Fitting a nanobody to a bacterial transcriptional regulator

An aspartate on one helix of a bacterial transcriptional regulator lay in the middle of the site studied here. In the starting model, a nanobody laid its third binding loop, CDR3, across that residue and made hydrogen bonds to it. All structures and binding effects below were computed, and none was tested at the bench.

The target sequence: MALFGASTEYILHSLLWLVENPEPVSSLDLAELQNIPAAFVAKQLPKLEKAGILKACEGLRGGYRLARPPEAINVLDVVDAVEGRKTLFNCQEIRGRCALFQDNPPEWASRGVCSIHGVMLRAEQAMRHELSQTSLADLVQSVRDKSPPPFLGEARSWFEERAQTRRTAQVRKRRQRDNQSIHPPQGKTNNA

The starting nanobody: DVQLVESGGGSVQAGGSLRLSCAASGRTSDILMIAWFRQAPGKEREFVVAINWKKGRASYADSVKGRFTISVDNAKDTVYLQMNSLKPEDTAVYYCAAVLPGTSFASSDAYWGLGTQVTVSS

Computed backbone of the complex, before any changes:
């Protein structure tokens, strides 16, 4: 079983697309481009807004965009927002409970952090250290180095077409509603 | 463990300038990035600018590009934010924040100063 769930993978990929697209992108479009569940993406993006990674934008061109430059968002930012800040190891300090000590633990048993706890803490710290060294800008640059140049333009055009289609449909729907709103003259309201 | 102390806040007329300082102490050699955030009354805290501690590369929010300049004095472990052409919309408490290996700005593990008030009168 993977230590990080699909949430982390899907959201990191979604953020890479947002780095490459200066206009806000809807959660639905992010999900459809990547062929992942739309309800899942929609559930995760507000967590990133609350963490100050994304900013929600309203209106016909609504969606999400980055709230900080990609250089100021590291992978650990994203992991913490999606998974929550968790300790990987909770020490029970059982070395001090040893029956052989009879309530009088020796100095070596209480000195510092126990060896097992120390190993686990260092493993957690190493993982967090590594995740904090890589920014979204670094990840995007790695993708650019591997992908053909037209690929980014194709994705950007795809988002733009979908945003335009939604905007055109909303304008048409509003015009139809306004045209159907026939308000014959009402009787006068007494102005008291 | 890093401690951050902001200074240089105050009141100024629109179009004026202020210079904020963020003095860092403790494990300053481990700092990856220092950033300024600001929070106006009734609004969410928002990003202003960040600087890579070692490389000196800065990244600015769009709302402050061309008006604000960040710099680092590594001899004093101090970050400066020069704020020019100030607008009433820049009124906020300005916070300095640092991330070290294993921390992030999104987590409670980031190191934050207590903030300094900047007030820009129209």
């Amino acid at each position: 079983m993977a230590l990080f769930g699909a949430s982390t993978e899907y959201i990191l990929h979604s953020l890479l697309w947002l780095v490459e697209n200066p206009e806000p992108v809807s959660s639905l479009d992010l999900a459809e481009l990547q062929n992942i569940p739309a309800a899942f993406v929609a559930k995760q993006l507000p967590k990133l807004e609350k963490a100050g990674i994304l900013k929600a934008c309203e209106g016909l061109r609504g969606g999400y965009r980055l709230a900080r430059p990609p250089e100021a968002i590291n992978v650990l930012d994203v992991v913490d927002a999606v998974e929550g800040r968790k300790t990987l190891f909770n020490c029970q300090e059982i070395r001090g409970r040893c029956a052989l000590f009879q309530d009088n633990p020796p100095e070596w048993a209480s000195r510092g952090v126990c060896s097992i706890h120390g190993v686990m803490l260092r493993a957690e710290q190493a993982m967090r250290h590594e995740l904090s060294q890589t920014s979204l800008a670094d990840l995007v640059q790695s993708v650019r180095d591997k992908s053909p140049p037209p690929f980014l333009g194709e994705a950007r055009s795809w988002f733009e077409e979908r945003a335009q289609t939604r905007r055109t449909a909303q304008v048409r729907k509003r015009r139809q509603r306004d045209n159907q709103s026939i308000h014959p003259p009402q009787g006068k309201t007494n102005n008291a | 463990d890093v401690q951050l102390v902001e200074s240089g806040g105050g009141s100024v007329q629109a179009g004026g300038s202020l210079r904020l300082s963020c003095a860092a102490s403790g494990r300053t050699s481990d700092i990856l990035m220092i950033a300024w955030f600001r929070q106006a009354p009734g609004k969410e805290r928002e990003f202003v600018v960040a600087i890579n501690w070692k490389k000196g590369r800065a990244s600015y929010a769009d709302s402050v590009k061309g008006r604000f300049t960040i710099s680092v004095d590594n001899a004093k472990d101090t970050v400066y934010l020069q704020m020019n052409s100030l607008k009433p919309e820049d009124t906020a408490v300005y916070y300095c924040a640092a991330v070290l290996p294993g921390t992030s700005f999104a987590s409670s593990d980031a190191y934050w100063g207590l903030g300094t008030q900047v007030t820009v009168s129209s």

Numbering runs sequentially along each chain, with no antibody scheme. The aspartate was target Asp77. CDR3 also reached a second helix around target Arg128, while the nanobody's framework leaned on a loop carrying target Arg68, Pro69 and Ala72. Each mutant was made from the best design so far, the parent, and compared with it.

The first mutation, methionine 33 to leucine in CDR1, was predicted to stabilize binding. Both side chains rested against target Ala72, so the contacts alone did not explain the gain. Leucine is less flexible and may have filled the same space at lower cost. This mutant became the parent.

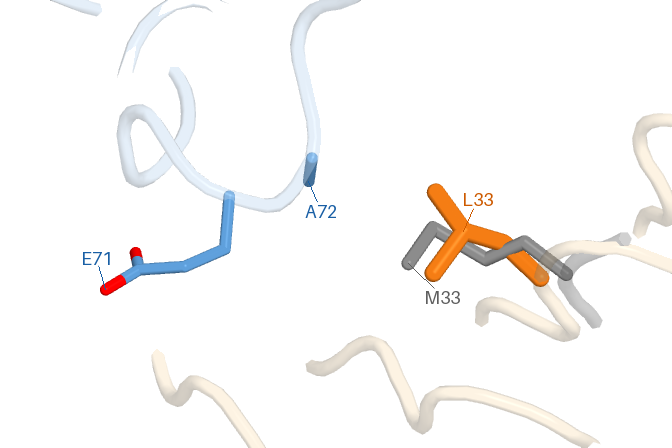
Methionine 33 to leucine beside target Glu71 and Ala72, with the old side chain gray, the new one orange and target residues blue. Only one of the repeated predictions is pictured each time, with dashes for its possible hydrogen bonds; only those that persist from model to model count as bonds in the text.

Changing phenylalanine 105 to lysine in CDR3 gave a binder expected to be far looser than the parent. Phe105 had lain against target Arg68 while its backbone hydrogen bonded to Asp77, and the mutant could not be placed reliably on the target. An aromatic ring can pack against arginine, a fit that lysine probably could not reproduce.

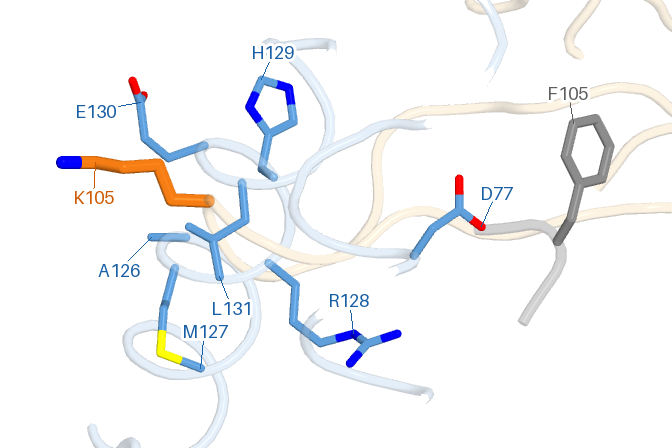
Phenylalanine 105 to lysine, laid onto the parent's pose, with target Asp77, Arg128 and His129.

Following leucine 32 to isoleucine, serine 104 to arginine and serine 107 to valine, the modeled complex showed badly impaired binding. Ser104 had nestled against target Leu76 and Asp77, whereas Leu32 only grazed target Ser132 and Gln133, and Ser107 target Asp80 and Arg128. No dependable pose emerged. Crowding at position 104 was plausible, but the mutations could not be judged separately.

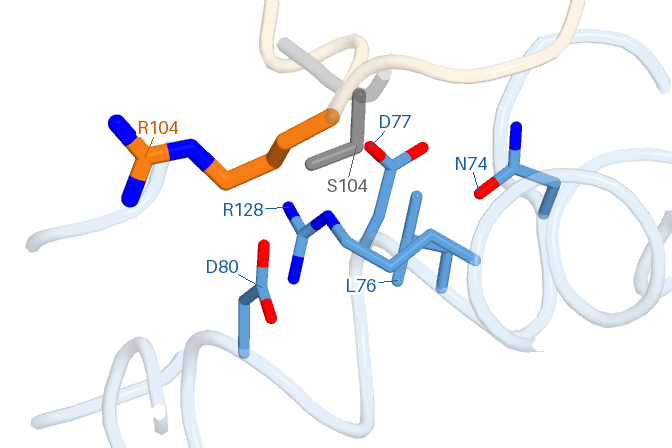
Serine 104 to arginine near target Leu76, Asp77 and Asp80.

Phenylalanine 105 to tyrosine sharply weakened predicted affinity for the target. The mutation added only a hydroxyl to the ring beside target Arg68, yet the binding mode became uncertain. Perhaps the ring's tip had no room or partner for a polar group.

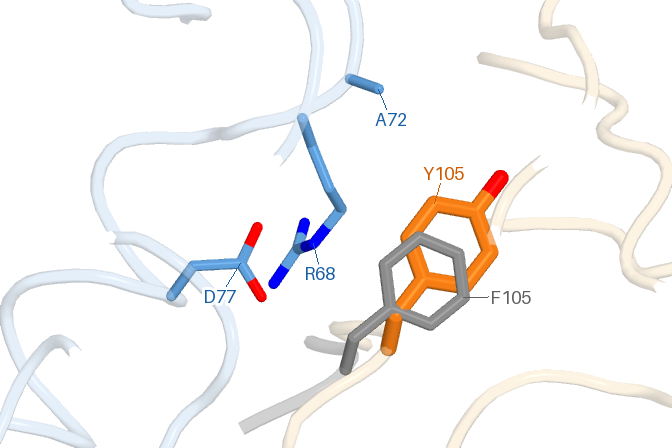
Phenylalanine 105 to tyrosine with target Arg68, Ala72 and Asp77.

The thing to know about serine 104 to leucine is that it weakened the computed interaction. Serine had fitted against target Leu76 and Asp77, and the mutant found no convincing arrangement. Pairing one leucine with another sounds attractive, but the larger side chain may not have fitted so close to the helix.

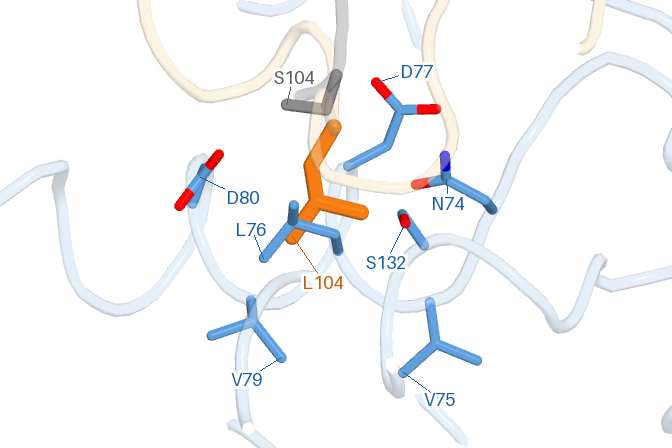
Serine 104 to leucine, laid onto the parent's pose, near target Leu76, Asp77 and Asp80.

With alanine 50 changed to isoleucine in CDR2, predicted binding was greatly reduced. Ala50 had only brushed target Ala72, and the mutant had no trustworthy pose. A light contact need not mean spare room, and isoleucine may have held the surfaces apart. The parent still carried only the Leu33 mutation.

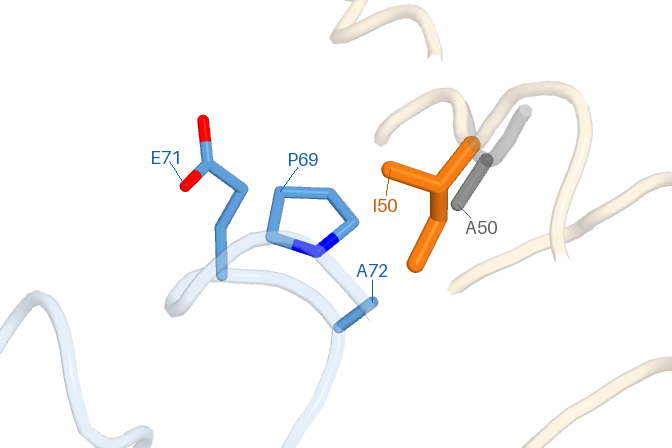
Alanine 50 to isoleucine facing target Pro69, Glu71 and Ala72.

The next mutant combined alanine 58 to glycine, valine 99 to isoleucine and proline 101 to valine, and the computed verdict was strongly stabilizing. Locally, little changed: position 58 still had no steady partner, position 99 still skimmed target Asn74, and position 101 still rested on target His129. Elsewhere, binder Leu32 settled onto target Ser132, and binder Ala106 onto target Asp80 and Ala81. Hydrogen bonds were lost between binder Ser59 and target Glu71, and between the Ala106 backbone and target Asp77. The loops may have reseated for closer packing, though no single mutation could be credited. All three passed into the new parent.

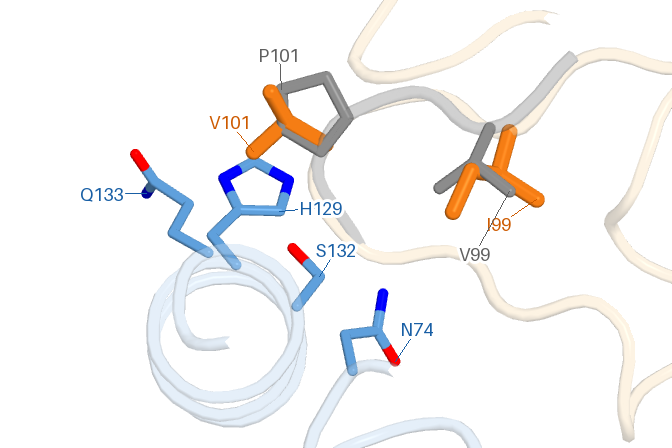
Proline 101 to valine and valine 99 to isoleucine, with target Asn74, His129 and Ser132.

Serine 107 to alanine gave a binder predicted to be tighter than the parent. Serine had hovered at the edge of target Asp80 and Arg128, while alanine packed against Asp80. A small methyl group may have sat there more easily than a hydroxyl with no steady hydrogen bond to the target. The mutation was kept.

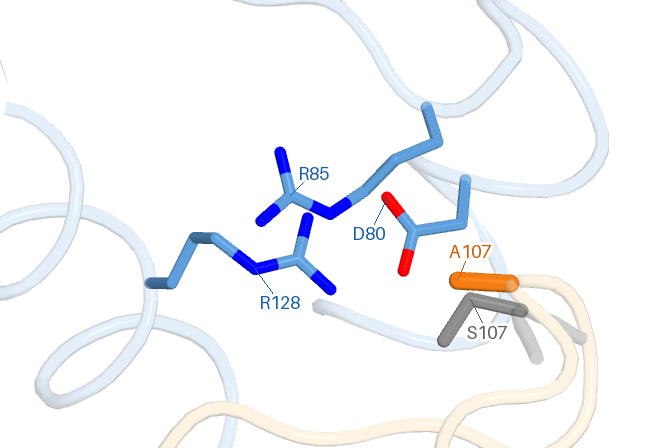
Serine 107 to alanine beside target Asp80, Arg85 and Arg128.

After serine 104 was changed to proline, the complex showed severely impaired binding in the prediction. In this parent, Ser104 hydrogen bonded to target Asp80 besides touching Leu76 and Asp77. Proline removes the hydroxyl and constrains the backbone, and either could explain why no clear pose remained.

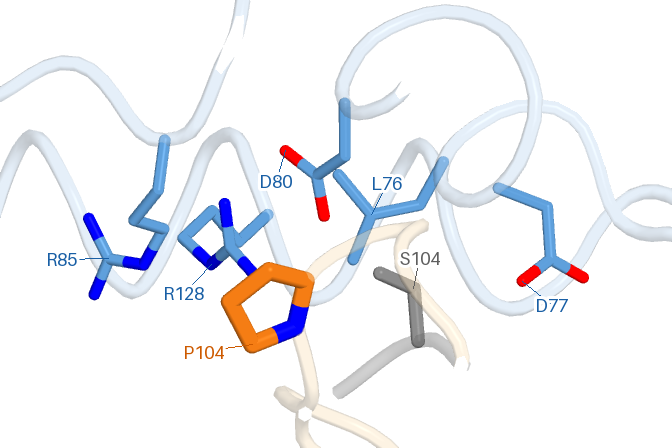
Serine 104 to proline, laid onto the parent's pose, with target Leu76, Asp77 and Asp80.

Serine 59 to arginine in CDR2 greatly lowered the expected affinity. Ser59 had sat against target Pro69 and Glu71, and the mutant could not be docked with confidence. A salt bridge to the glutamate was conceivable, but arginine was probably too bulky for the spot.

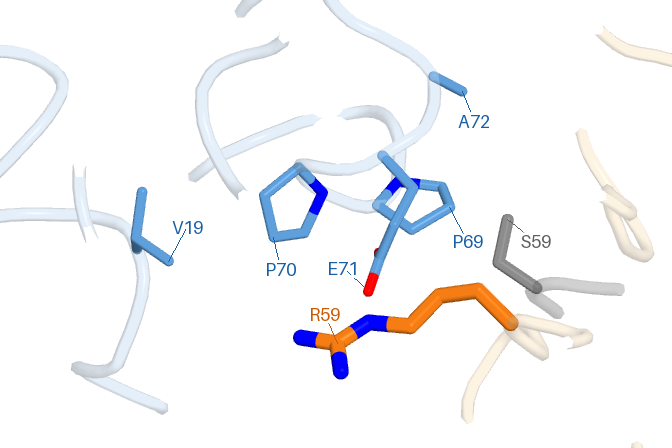
Serine 59 to arginine near target Pro69, Glu71 and Ala72.

Taken together, leucine 33 to serine, serine 104 to arginine and aspartate 109 to serine left the modeled interaction much weaker. The parent had used these side chains to cover target Ala72, hydrogen bond to target Asp80 and form a salt bridge with target Arg128, respectively. The mutant had no settled pose, and any of the changes could have contributed.

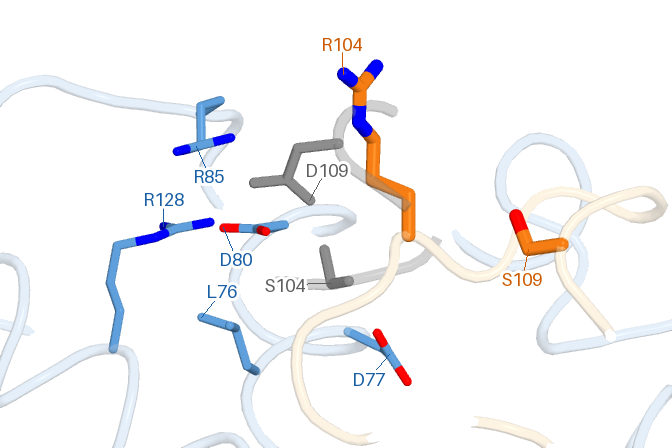
Serine 104 to arginine and aspartate 109 to serine, with target Asp77, Asp80 and Arg128.

With threonine 103 changed to serine, binding was predicted to be roughly maintained. Both residues made only glancing contact with target Asn74, Leu76, Arg128 and Ser132, suggesting that threonine's methyl group did little there. The parent kept Thr103.

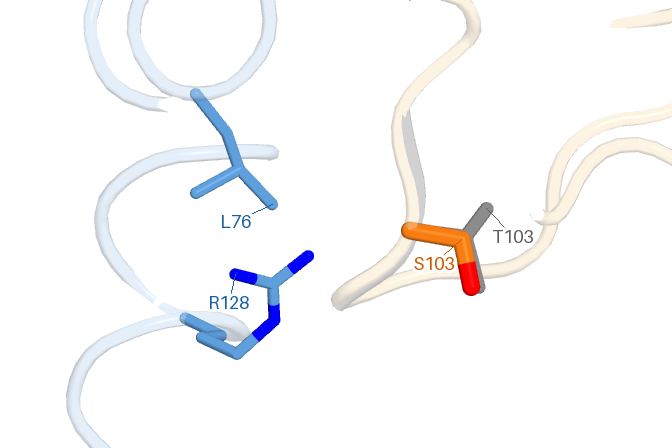
Threonine 103 to serine near target Leu76 and Arg128.

Alanine 106 to asparagine was computed to be strongly destabilizing for binding. Alanine had tucked against target Asp77, Asp80 and Ala81, whereas asparagine merely grazed target Ala51 and Asp80. Neighboring binder Ala107 also lost its packing on Asp80, as though the larger side chain had lifted the loop off the helix.

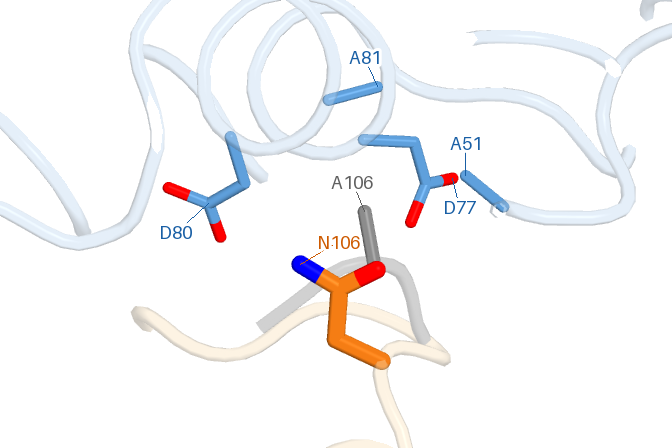
Alanine 106 to asparagine among target Ala51, Asp77, Asp80 and Ala81.

Phenylalanine 105 to serine produced a binder modeled as far looser than the parent. Phe105's steady contact in this parent was its backbone hydrogen bond to target Asp77, which serine could in principle keep, yet no reliable pose was found. Alongside the lysine and tyrosine results, this suggested that the plain phenyl ring helped shape or seat the loop.

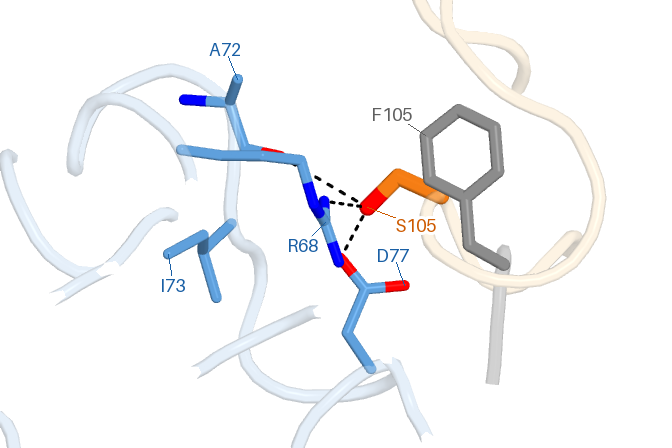
Phenylalanine 105 to serine with target Arg68, Ala72 and Asp77.

Following alanine 107 to methionine, the complex showed much poorer predicted binding. Methionine kept the contact with target Asp80 and extended to Gly84 and Arg85. However, binder Asp109 now lay close to the like-charged Asp80, and binder Ser59 lost its packing on target Glu71. Repulsion and a shifted fit may have outweighed the added contact.

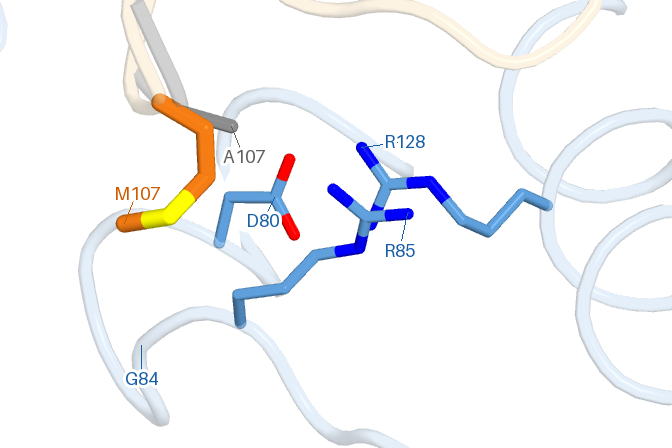
Alanine 107 to methionine with target Asp80, Gly84 and Arg85.

Serine 104 to lysine weakened computed affinity by a wide margin. Serine's packing on target Leu76 and Asp77 and its hydrogen bond to Asp80 gave way to an uncertain pose. A positive charge might seem suited to those aspartates, but every replacement tried here was consistent with a tight space fitted to serine.

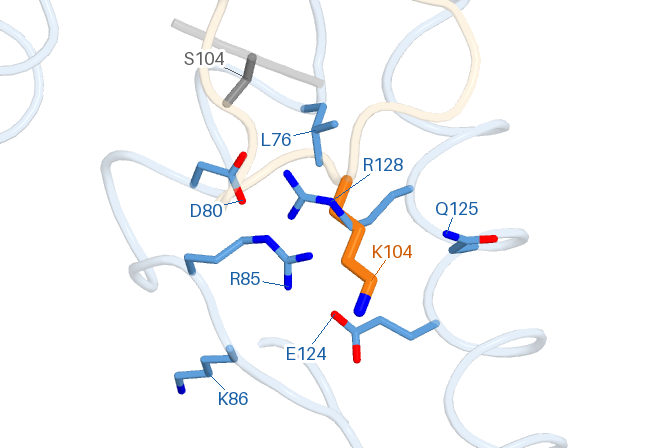
Serine 104 to lysine, laid onto the parent's pose, with target Leu76, Asp80 and Arg128.

The best design carried methionine 33 to leucine, alanine 58 to glycine, valine 99 to isoleucine, proline 101 to valine and serine 107 to alanine. It was predicted to bind far better than the starting nanobody, with a confidently modeled interface.

Its sequence: DVQLVESGGGSVQAGGSLRLSCAASGRTSDILLIAWFRQAPGKEREFVVAINWKKGRGSYADSVKGRFTISVDNAKDTVYLQMNSLKPEDTAVYYCAAILVGTSFAASDAYWGLGTQVTVSS

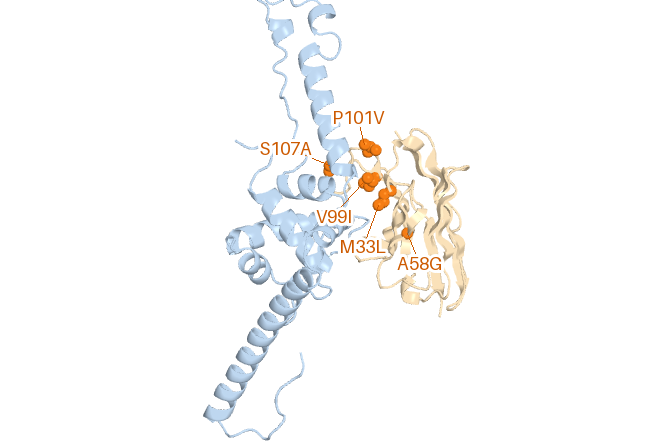
The final complex, with the target pale blue, the binder pale orange and side chains that differ from the start as orange spheres.

The predictions favored a CDR3 lying close against the target's Asp77 helix, with serine at 104 to hydrogen bond to Asp80, phenylalanine at 105 with its backbone bonded to Asp77, and alanines at 106 and 107. On the other helix, binder Val101 rested on His129, the Gly102 backbone bonded to Arg128 and Ser132, and acidic Asp109 paired with Arg128, with binder Leu32 alongside on Ser132. The target's Arg68 to Ala72 loop suited hydrophobic Leu33 and Phe47 and small residues at binder positions 50 and 59, while binder Asp62 paired with target Arg65 nearby.

The models disfavored added bulk at positions 50, 59, 104, 106 and 107, proline at 104, and every replacement tried for Phe105. Long positive side chains fared poorly even beside acidic target residues, suggesting that a close fit mattered more on this surface than an opposite charge.